Minibinder designs against a Botryotinia NAD(P)H-hydrate epimerase

The target was NAD(P)H-hydrate epimerase from Botryotinia, possibly a single domain of it.

Target sequence: MAAKYLSAANAAALDKDLMSLGAFSLDQLMELAGLSVSQVVYKVHPPSKGRRILVACGPGNNGGDGLVAARHLWHYGYKPTIYYPKQGKNELYQRLSTQLRNLSIPFADDFSEALKESDHIVDAIFGFSFSGSIRDPFPSIIHALETTSLPITSIDAPSSWDIAHGPPSSGPGANFMP

The starting binder, 72 residues long: RLRVIVFVFYSPEQGEWFTLVVEIERDDAGNETVRISQLDDLPVSPEEMIEALRERIPPDSPLFQELARQLR

Backbone model:
Amino acid sequence: MAAKYLSAANAAALDKDLMSLGAFSLDQLMELAGLSVSQVVYKVHPPSKGRRILVACGPGNNGGDGLVAARHLWHYGYKPTIYYPKQGKNELYQRLSTQLRNLSIPFADDFSEALKESDHIVDAIFGFSFSGSIRDPFPSIIHALETTSLPITSIDAPSSWDIAHGPPSSGPGANFMP
Amino acid sequence: RLRVIVFVFYSPEQGEWFTLVVEIERDDAGNETVRISQLDDLPVSPEEMIEALRERIPPDSPLFQELARQLR
Repeated sequence: MAAKYLSAANAAALDKDLMSLGAFSLDQLMELAGLSVSQVVYKVHPPSKGRRILVACGPGNNGGDGLVAARHLWHYGYKPTIYYPKQGKNELYQRLSTQLRNLSIPFADDFSEALKESDHIVDAIFGFSFSGSIRDPFPSIIHALETTSLPITSIDAPSSWDIAHGPPSSGPGANFMP
Repeated sequence: RLRVIVFVFYSPEQGEWFTLVVEIERDDAGNETVRISQLDDLPVSPEEMIEALRERIPPDSPLFQELARQLR
């Protein structure tokens, strides 16, 4: 069936087949996505608004995007803290985590305590198109994100297409988000 | 309170990465405003952007409808 029936077929081809026809590796996609997110954080929450950034990472590619973003934020002069309760087993995620540990970036054990010590949150748990089951501990973390007064930057990147949030029940965007 | 959603895209036609940055601000009364805040101008047409968003956000959601309205 031809995409020509849609006047925006080129837009529907955005991100399509990046790792096949586009010849990008997952490492490259993740680095670009994390860099992009870190630049947005710098724009909307410059260091003068507070340098302590809590980066909440899910177990999949969206979490990897968050790890990359944290590394870039550290280089910008922020003080990131990683919350990564279900560390993915993929070698790429392990290498990204090692890079952060080599910079002495802390990995928090307690989300609520880390949240109290933060000025801004990067939500790298799941992307918007996630359709699977949300497993512990993420339901409580997502709830905390919905109730916090802290500003939040959420990641939705091609590397995370298999993952989406459930709809927010409260907080910013509850009226607009599924 | 502020929530920012960073949608990251790659355009194979343009050979470049770009972002759509959506800011949602809620005041003390619970009123929400949605603003598209870009680091750079979007390198794709409004129609292309709307179709790409259809792959990321449910089309019948209030967020999609509002973004589509602002892009047109």

The site centred on the target strand running from I152 towards D156, flanked by the helix carrying S36, V37 and V40 and by loops carrying F128, P158 and F176. The binder's first strand paired with that strand through backbone hydrogen bonds. All structures and binding outcomes here came from computation, and none was measured. Each design was compared with the parent, meaning the best design up to that point.

Design 1. With R3P, E32Y and L63F, the binder was predicted to grip the target far worse, and no reliable pose emerged. In the parent, R3 formed a salt bridge with target D123 and a hydrogen bond with S154, L63 touched target F176, and E32 had no lasting contact. Proline removes the charge and distorts strands, making R3P a plausible but unproven cause.

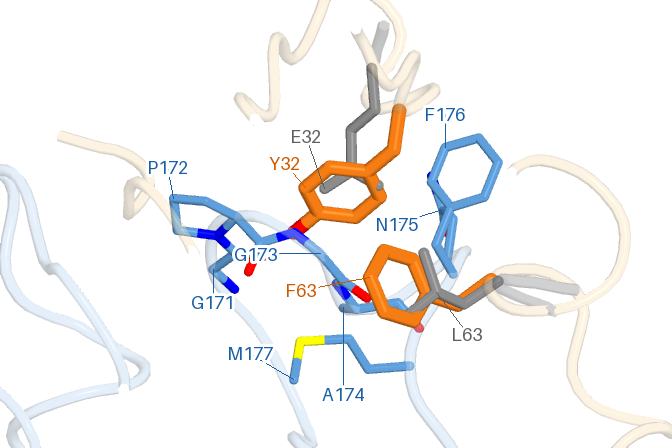
E32Y and L63F near target N175, F176 and M177, overlaid on the parent's pose, with old side chains gray, new ones orange and target residues blue. Only one of the repeated predictions is pictured each time, with dashes for its possible hydrogen bonds; the discussion ignores those that don't recur across predictions.

Design 2. After V6N and P58L, predicted affinity fell below the parent's. V6 had rested against target V37 and V40. Asparagine gained a hydrogen bond to target S36 but lost V40 and the backbone pairing with S154, and the pose shifted. Position 58 made no steady contact either way, so a polar group in a greasy patch was the likelier problem.

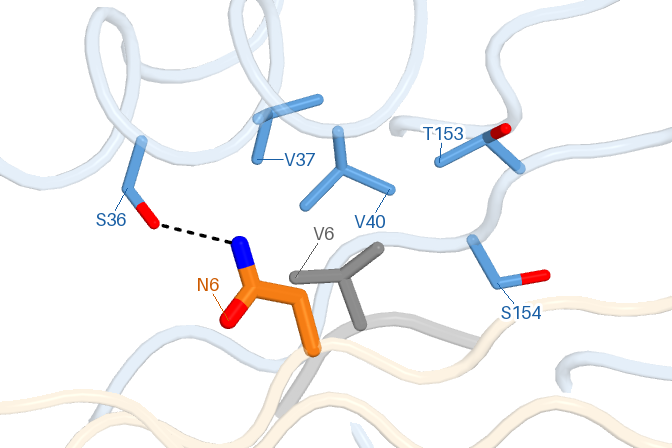
V6N beside target S36, V37 and V40.

Design 3. The binder bearing L39R and R56K was predicted to engage the target about as tightly as the parent. R56 on the first helix had formed salt bridges with target D15 and D156. In a shifted pose, lysine kept the D156 bridge and touched F128, suggesting that either positive side chain could serve. Position 39 stayed clear of the target.

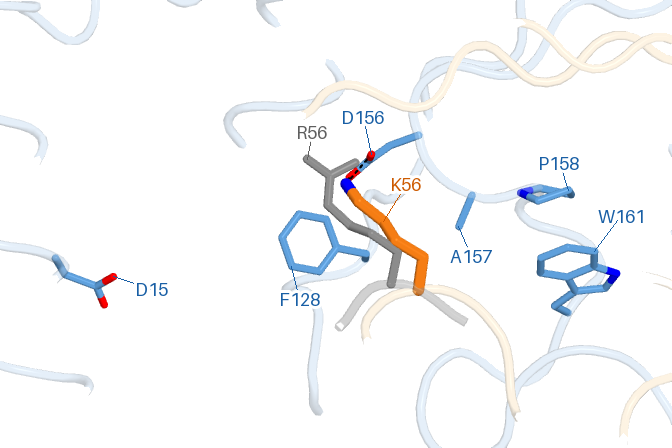
R56K with target D15, F128, D156 and W161.

Design 4. Against the parent, E13M and E51A left predicted binding essentially unchanged. Binder E13, in a loop, had only grazed target N10, and methionine found no steady partner. On the first helix, A51 traded a faint contact with target A11 for one with A12. Both positions seemed peripheral.

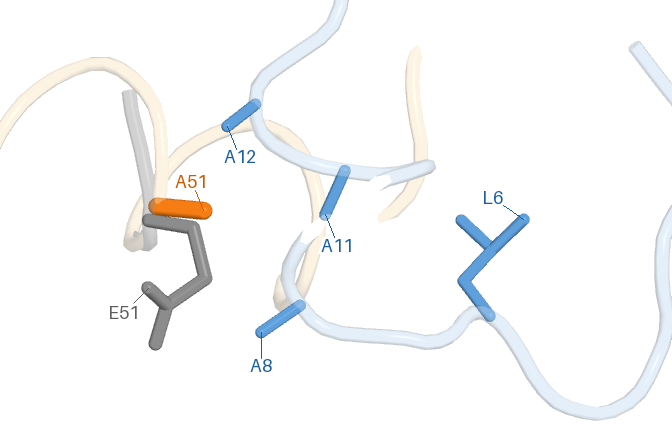
E51A near target A11 and A12.

Design 5. With V8N and E66R, the modelled grip was far better, and this design became the parent. Binder V8 had touched target S36, A157 and P158 and paired with the D156 backbone. Asparagine instead lay against target A33 and hydrogen-bonded to the S36 hydroxyl. The pose shifted: binder L2 reached target V44 and P151, while R3 exchanged its D123 salt bridge for a bond to the T148 backbone. Position 66 made no steady contact, which pointed to V8N, although it was not tested alone.

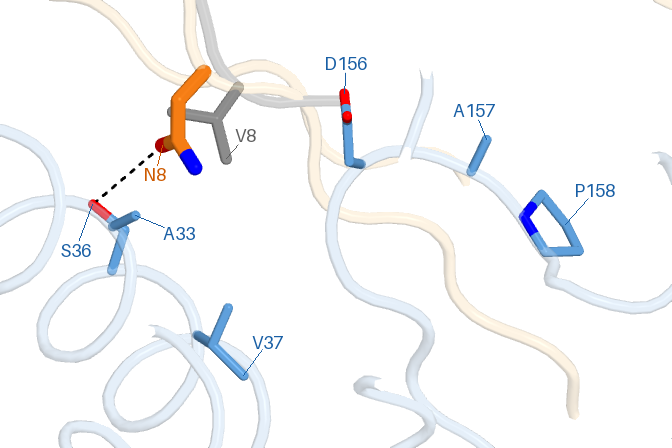
V8N among target A33, S36, A157 and P158.

Design 6. After I5M, Y10R and P62A, computed affinity stayed level with the parent's. Methionine kept isoleucine's contacts with target P158 and W161, and position 62 had none. At the end of the first strand, Y10 had covered target L18, L21, G22 and F24 and bonded to the L21 backbone, whereas arginine retained only L18. The contacts did not explain why that loss was tolerated.

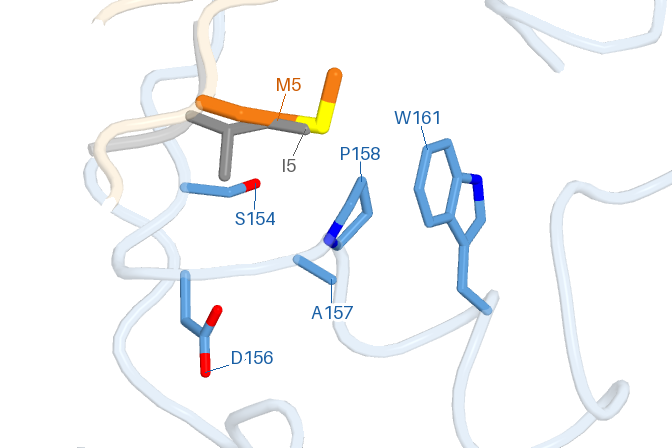
I5M against target P158 and W161.

Design 7. The binder bearing I5M, E13A and R66E was predicted to engage the target more tightly, and it became the parent. M5 again met target P158 and W161, while positions 13 and 66 had no steady contacts. Elsewhere, binder I24 and L63 gained target F176, and P58 gained P167. Flexible methionine may have helped these nonpolar surfaces settle together, but it had brought no net gain in design 6, so the credit remained shared. Restoring E66 also suggested that the arginine had been dispensable.

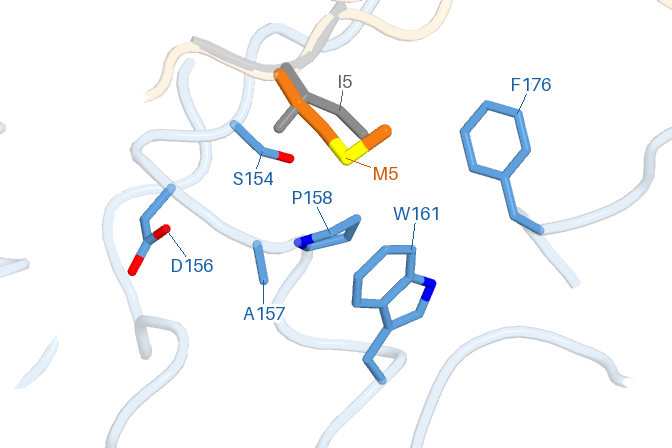
I5M with target P158, W161 and F176.

Design 8. Against the parent, R1L, V6F and L39K were predicted to make a far poorer binder. L1 touched target S149, and K39 added a hydrogen bond to target Q39. Phenylalanine at position 6 kept the backbone pairing and spread onto target T153 and I155, but the pose shifted, pulling binder L2 off target V44 and Y10 off L18. The ring was probably too bulky for valine's place.

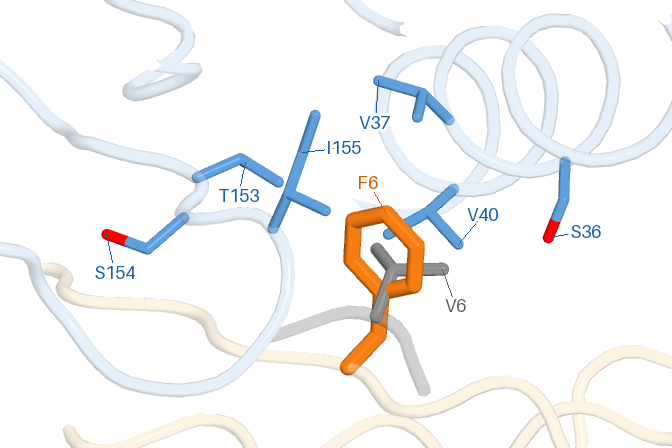
V6F among target V37, V40, T153 and I155.

Design 9. With W17P and P62A, the predicted grip weakened. W17, on the second strand, had covered target L29, L32 and A33, whereas proline reached only F24. The hydrogen bonds from binder N8 to target S36 and from Y10 to L21 disappeared too. A62 gained a backbone bond to target P168, which apparently could not make up for losing the large aromatic surface.

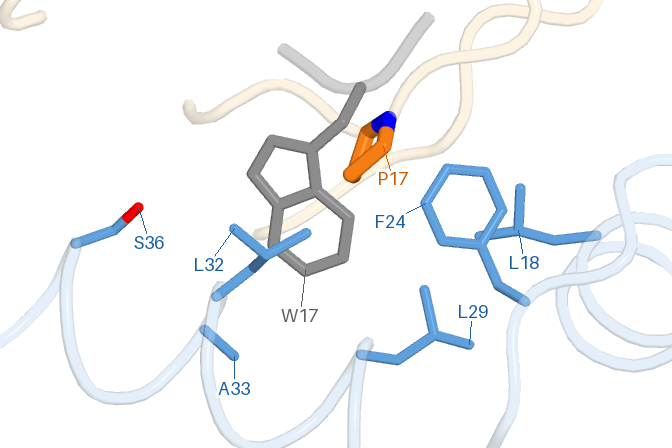
W17P near target F24, L29, L32 and A33.

Design 10. After M5P, N8V and L42V, the binder showed a loss in predicted affinity. P5 kept target P158 but exchanged W161 for M177. Valine at position 8 could not hydrogen-bond to target S36 and only brushed it, while position 42 remained out of contact. The result fitted a role for N8, though proline in the pairing strand could also have been responsible.

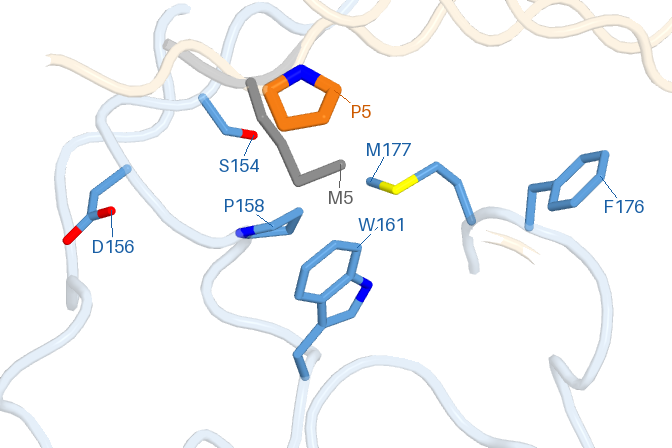
M5P near target P158, W161 and M177.

Design 11. The binder bearing M5I, W17P and T19V was expected to engage the target less tightly. I5 preserved the contacts with target P158 and W161, and position 19 still only skimmed S36. P17 retained just L32 of tryptophan's partners. The pose shifted, and binder N8 turned from target S36 to D156. As in design 9, removing tryptophan was the leading suspect.

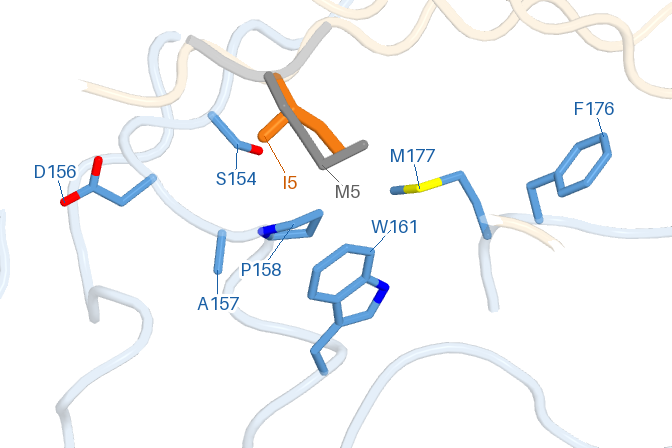
M5I beside target P158 and W161.

Design 12. Against the parent, E55G and P62A made no clear difference to predicted binding. Position 55 only grazed target F128 before and after. Replacing proline on the second helix freed a backbone NH, and A62 bonded to the target P168 backbone, touching S170 and F176 instead of S169. This tolerance suggested that W17P had caused the loss in design 9.

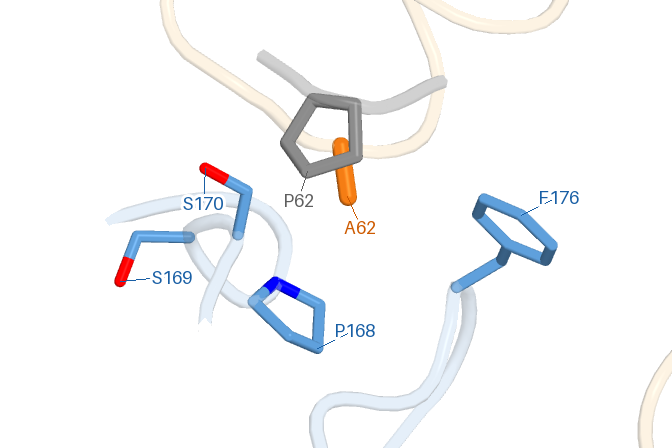
P62A beside target P168, S169, S170 and F176.

Design 13. With W17P and R35K, the modelled binder held the target worse. Binder R35 had sat near the like charge of target K43, and lysine made no steady contact. Any relief was apparently outweighed as P17 lost target L29 and A33, touching only F24 and L32. The binder's N8 bond to S36 and Y10 bond to L21 broke again, suggesting that tryptophan steadied this whole region.

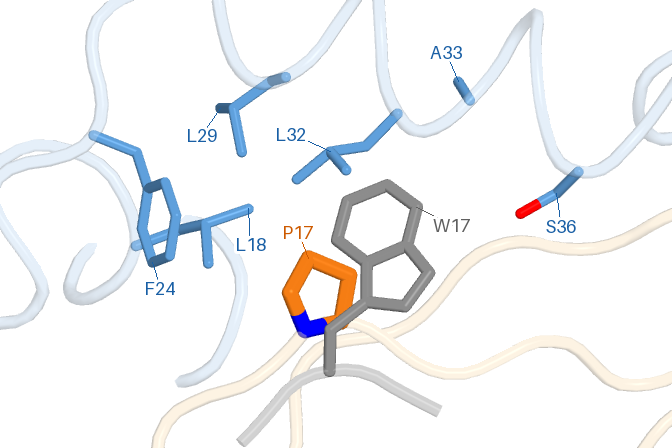
W17P with target F24, L29, L32 and A33.

Design 14. After F7V and L39V, computed affinity dropped. Binder F7 had lain over target D156 and A157, while valine touched F128 and D156. L39, in a loop, had rested on target S36 and V40, but valine scarcely reached that helix. Binder N8 lost its bond to S36, and R56 its salt bridge with D156. Either smaller side chain might have left these polar contacts unsupported.

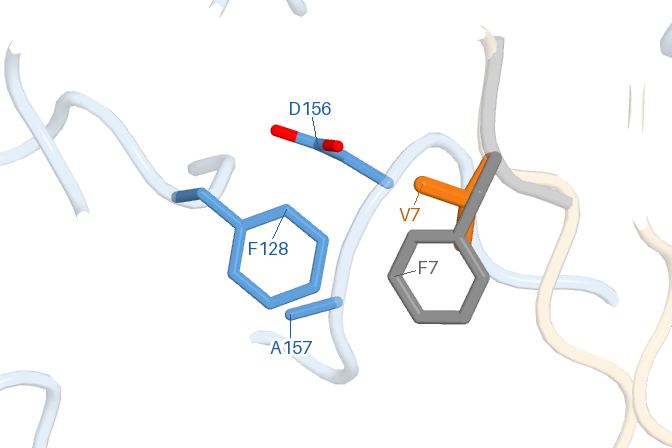
F7V near target F128, D156 and A157.

Design 15. The binder bearing N8F and R56Y was predicted to engage the target far less tightly. F8 replaced the hydrogen bond to target S36 with broad contacts including A3, A33, V37 and I155. Y56 kept target F128 but had no charge to offer D156. The pose shifted, and binder V6 left target V37. Added bulk seemed a poor substitute for the two polar interactions, whose separate costs could not be told apart.

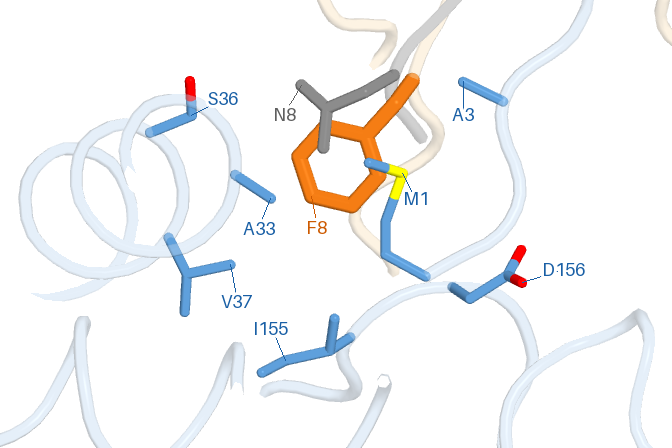
N8F among target A3, A33, S36, V37 and I155.

Design 16. Against the parent, V34A, E55A and I57M left predicted binding about the same. On the third strand, A34 still touched target F176, and in the loop M57 still met target W161. A55 made only glancing contacts. These nonpolar contacts seemed to tolerate changes in side-chain shape.

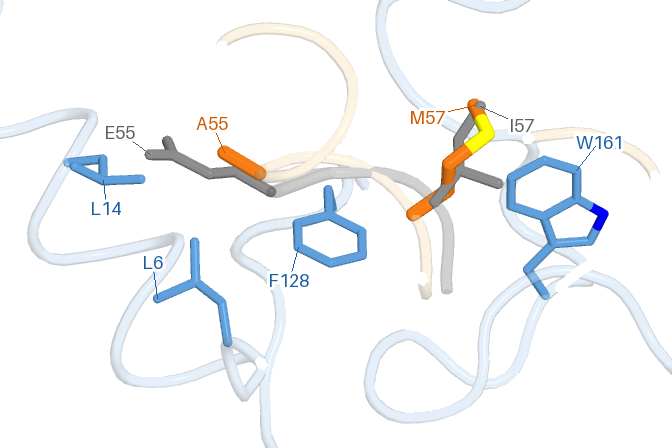
E55A and I57M near target L14, F128 and W161.

Design 17. With L2I, R3I and V6W, the predicted grip was far worse. I2 kept its backbone pairing but lost target V44 and P151. I3 gave up arginine's hydrogen bonds to the backbone of target L145, T148 and L150, although binder R1 took over some of them. W6 reached target A33 and I155 but left V40, and the shifted pose broke binder N8's bond to S36. Crowding at position 6 would fit design 8, but all three substitutions could have contributed.

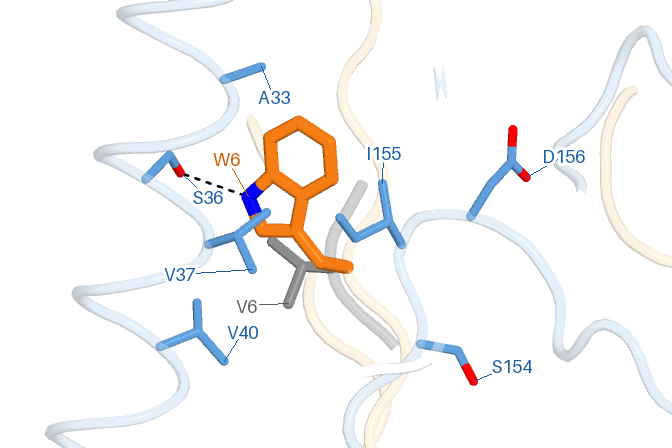
V6W among target A33, S36, V37, V40 and I155.

The best overall was design 7, which carried I5M, V8N and E13A relative to the start. It was predicted to bind far better than the starting binder, with a confidently modelled interface.

Final sequence: RLRVMVFNFYSPAQGEWFTLVVEIERDDAGNETVRISQLDDLPVSPEEMIEALRERIPPDSPLFQELARQLR

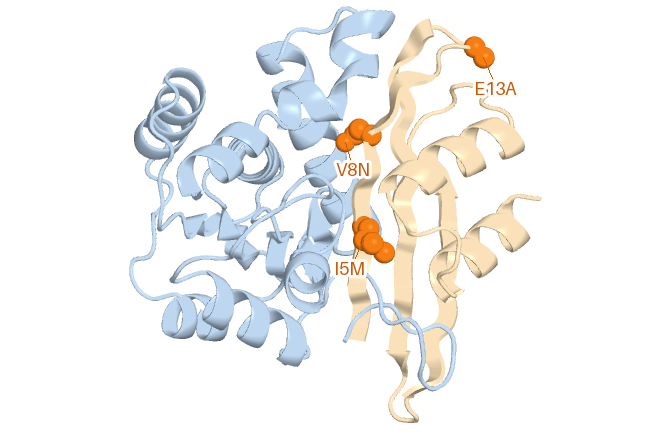
The final complex, with the target pale blue, the binder pale orange and side chains that differ from the start as orange spheres.

For this target, the predictions favored an unbroken first strand, with binder L2, V4 and V6 pairing along target I152, S154 and D156 while their side chains covered V37, V40 and V44. They favored compact, nonpolar valine at binder position 6, asparagine at 8 for target S36, and tryptophan at 17 over target L29, L32 and A33. Binder position 5 suited methionine or isoleucine against target P158 and W161, and position 56 suited a positive charge beside D156. Binder R3, F7 and L39 also appeared worth keeping, as did the nonpolar contacts around target F176, while positions 13, 51, 55, 62 and 66 looked permissive.

Because substitutions always came in groups, these preferences remained inferences. The predictions argued against proline at binder positions 3, 5 and 17, aromatic bulk at 6 or 8, and asparagine at 6. Extra contacts from a larger side chain brought no predicted benefit when the surrounding interface was displaced.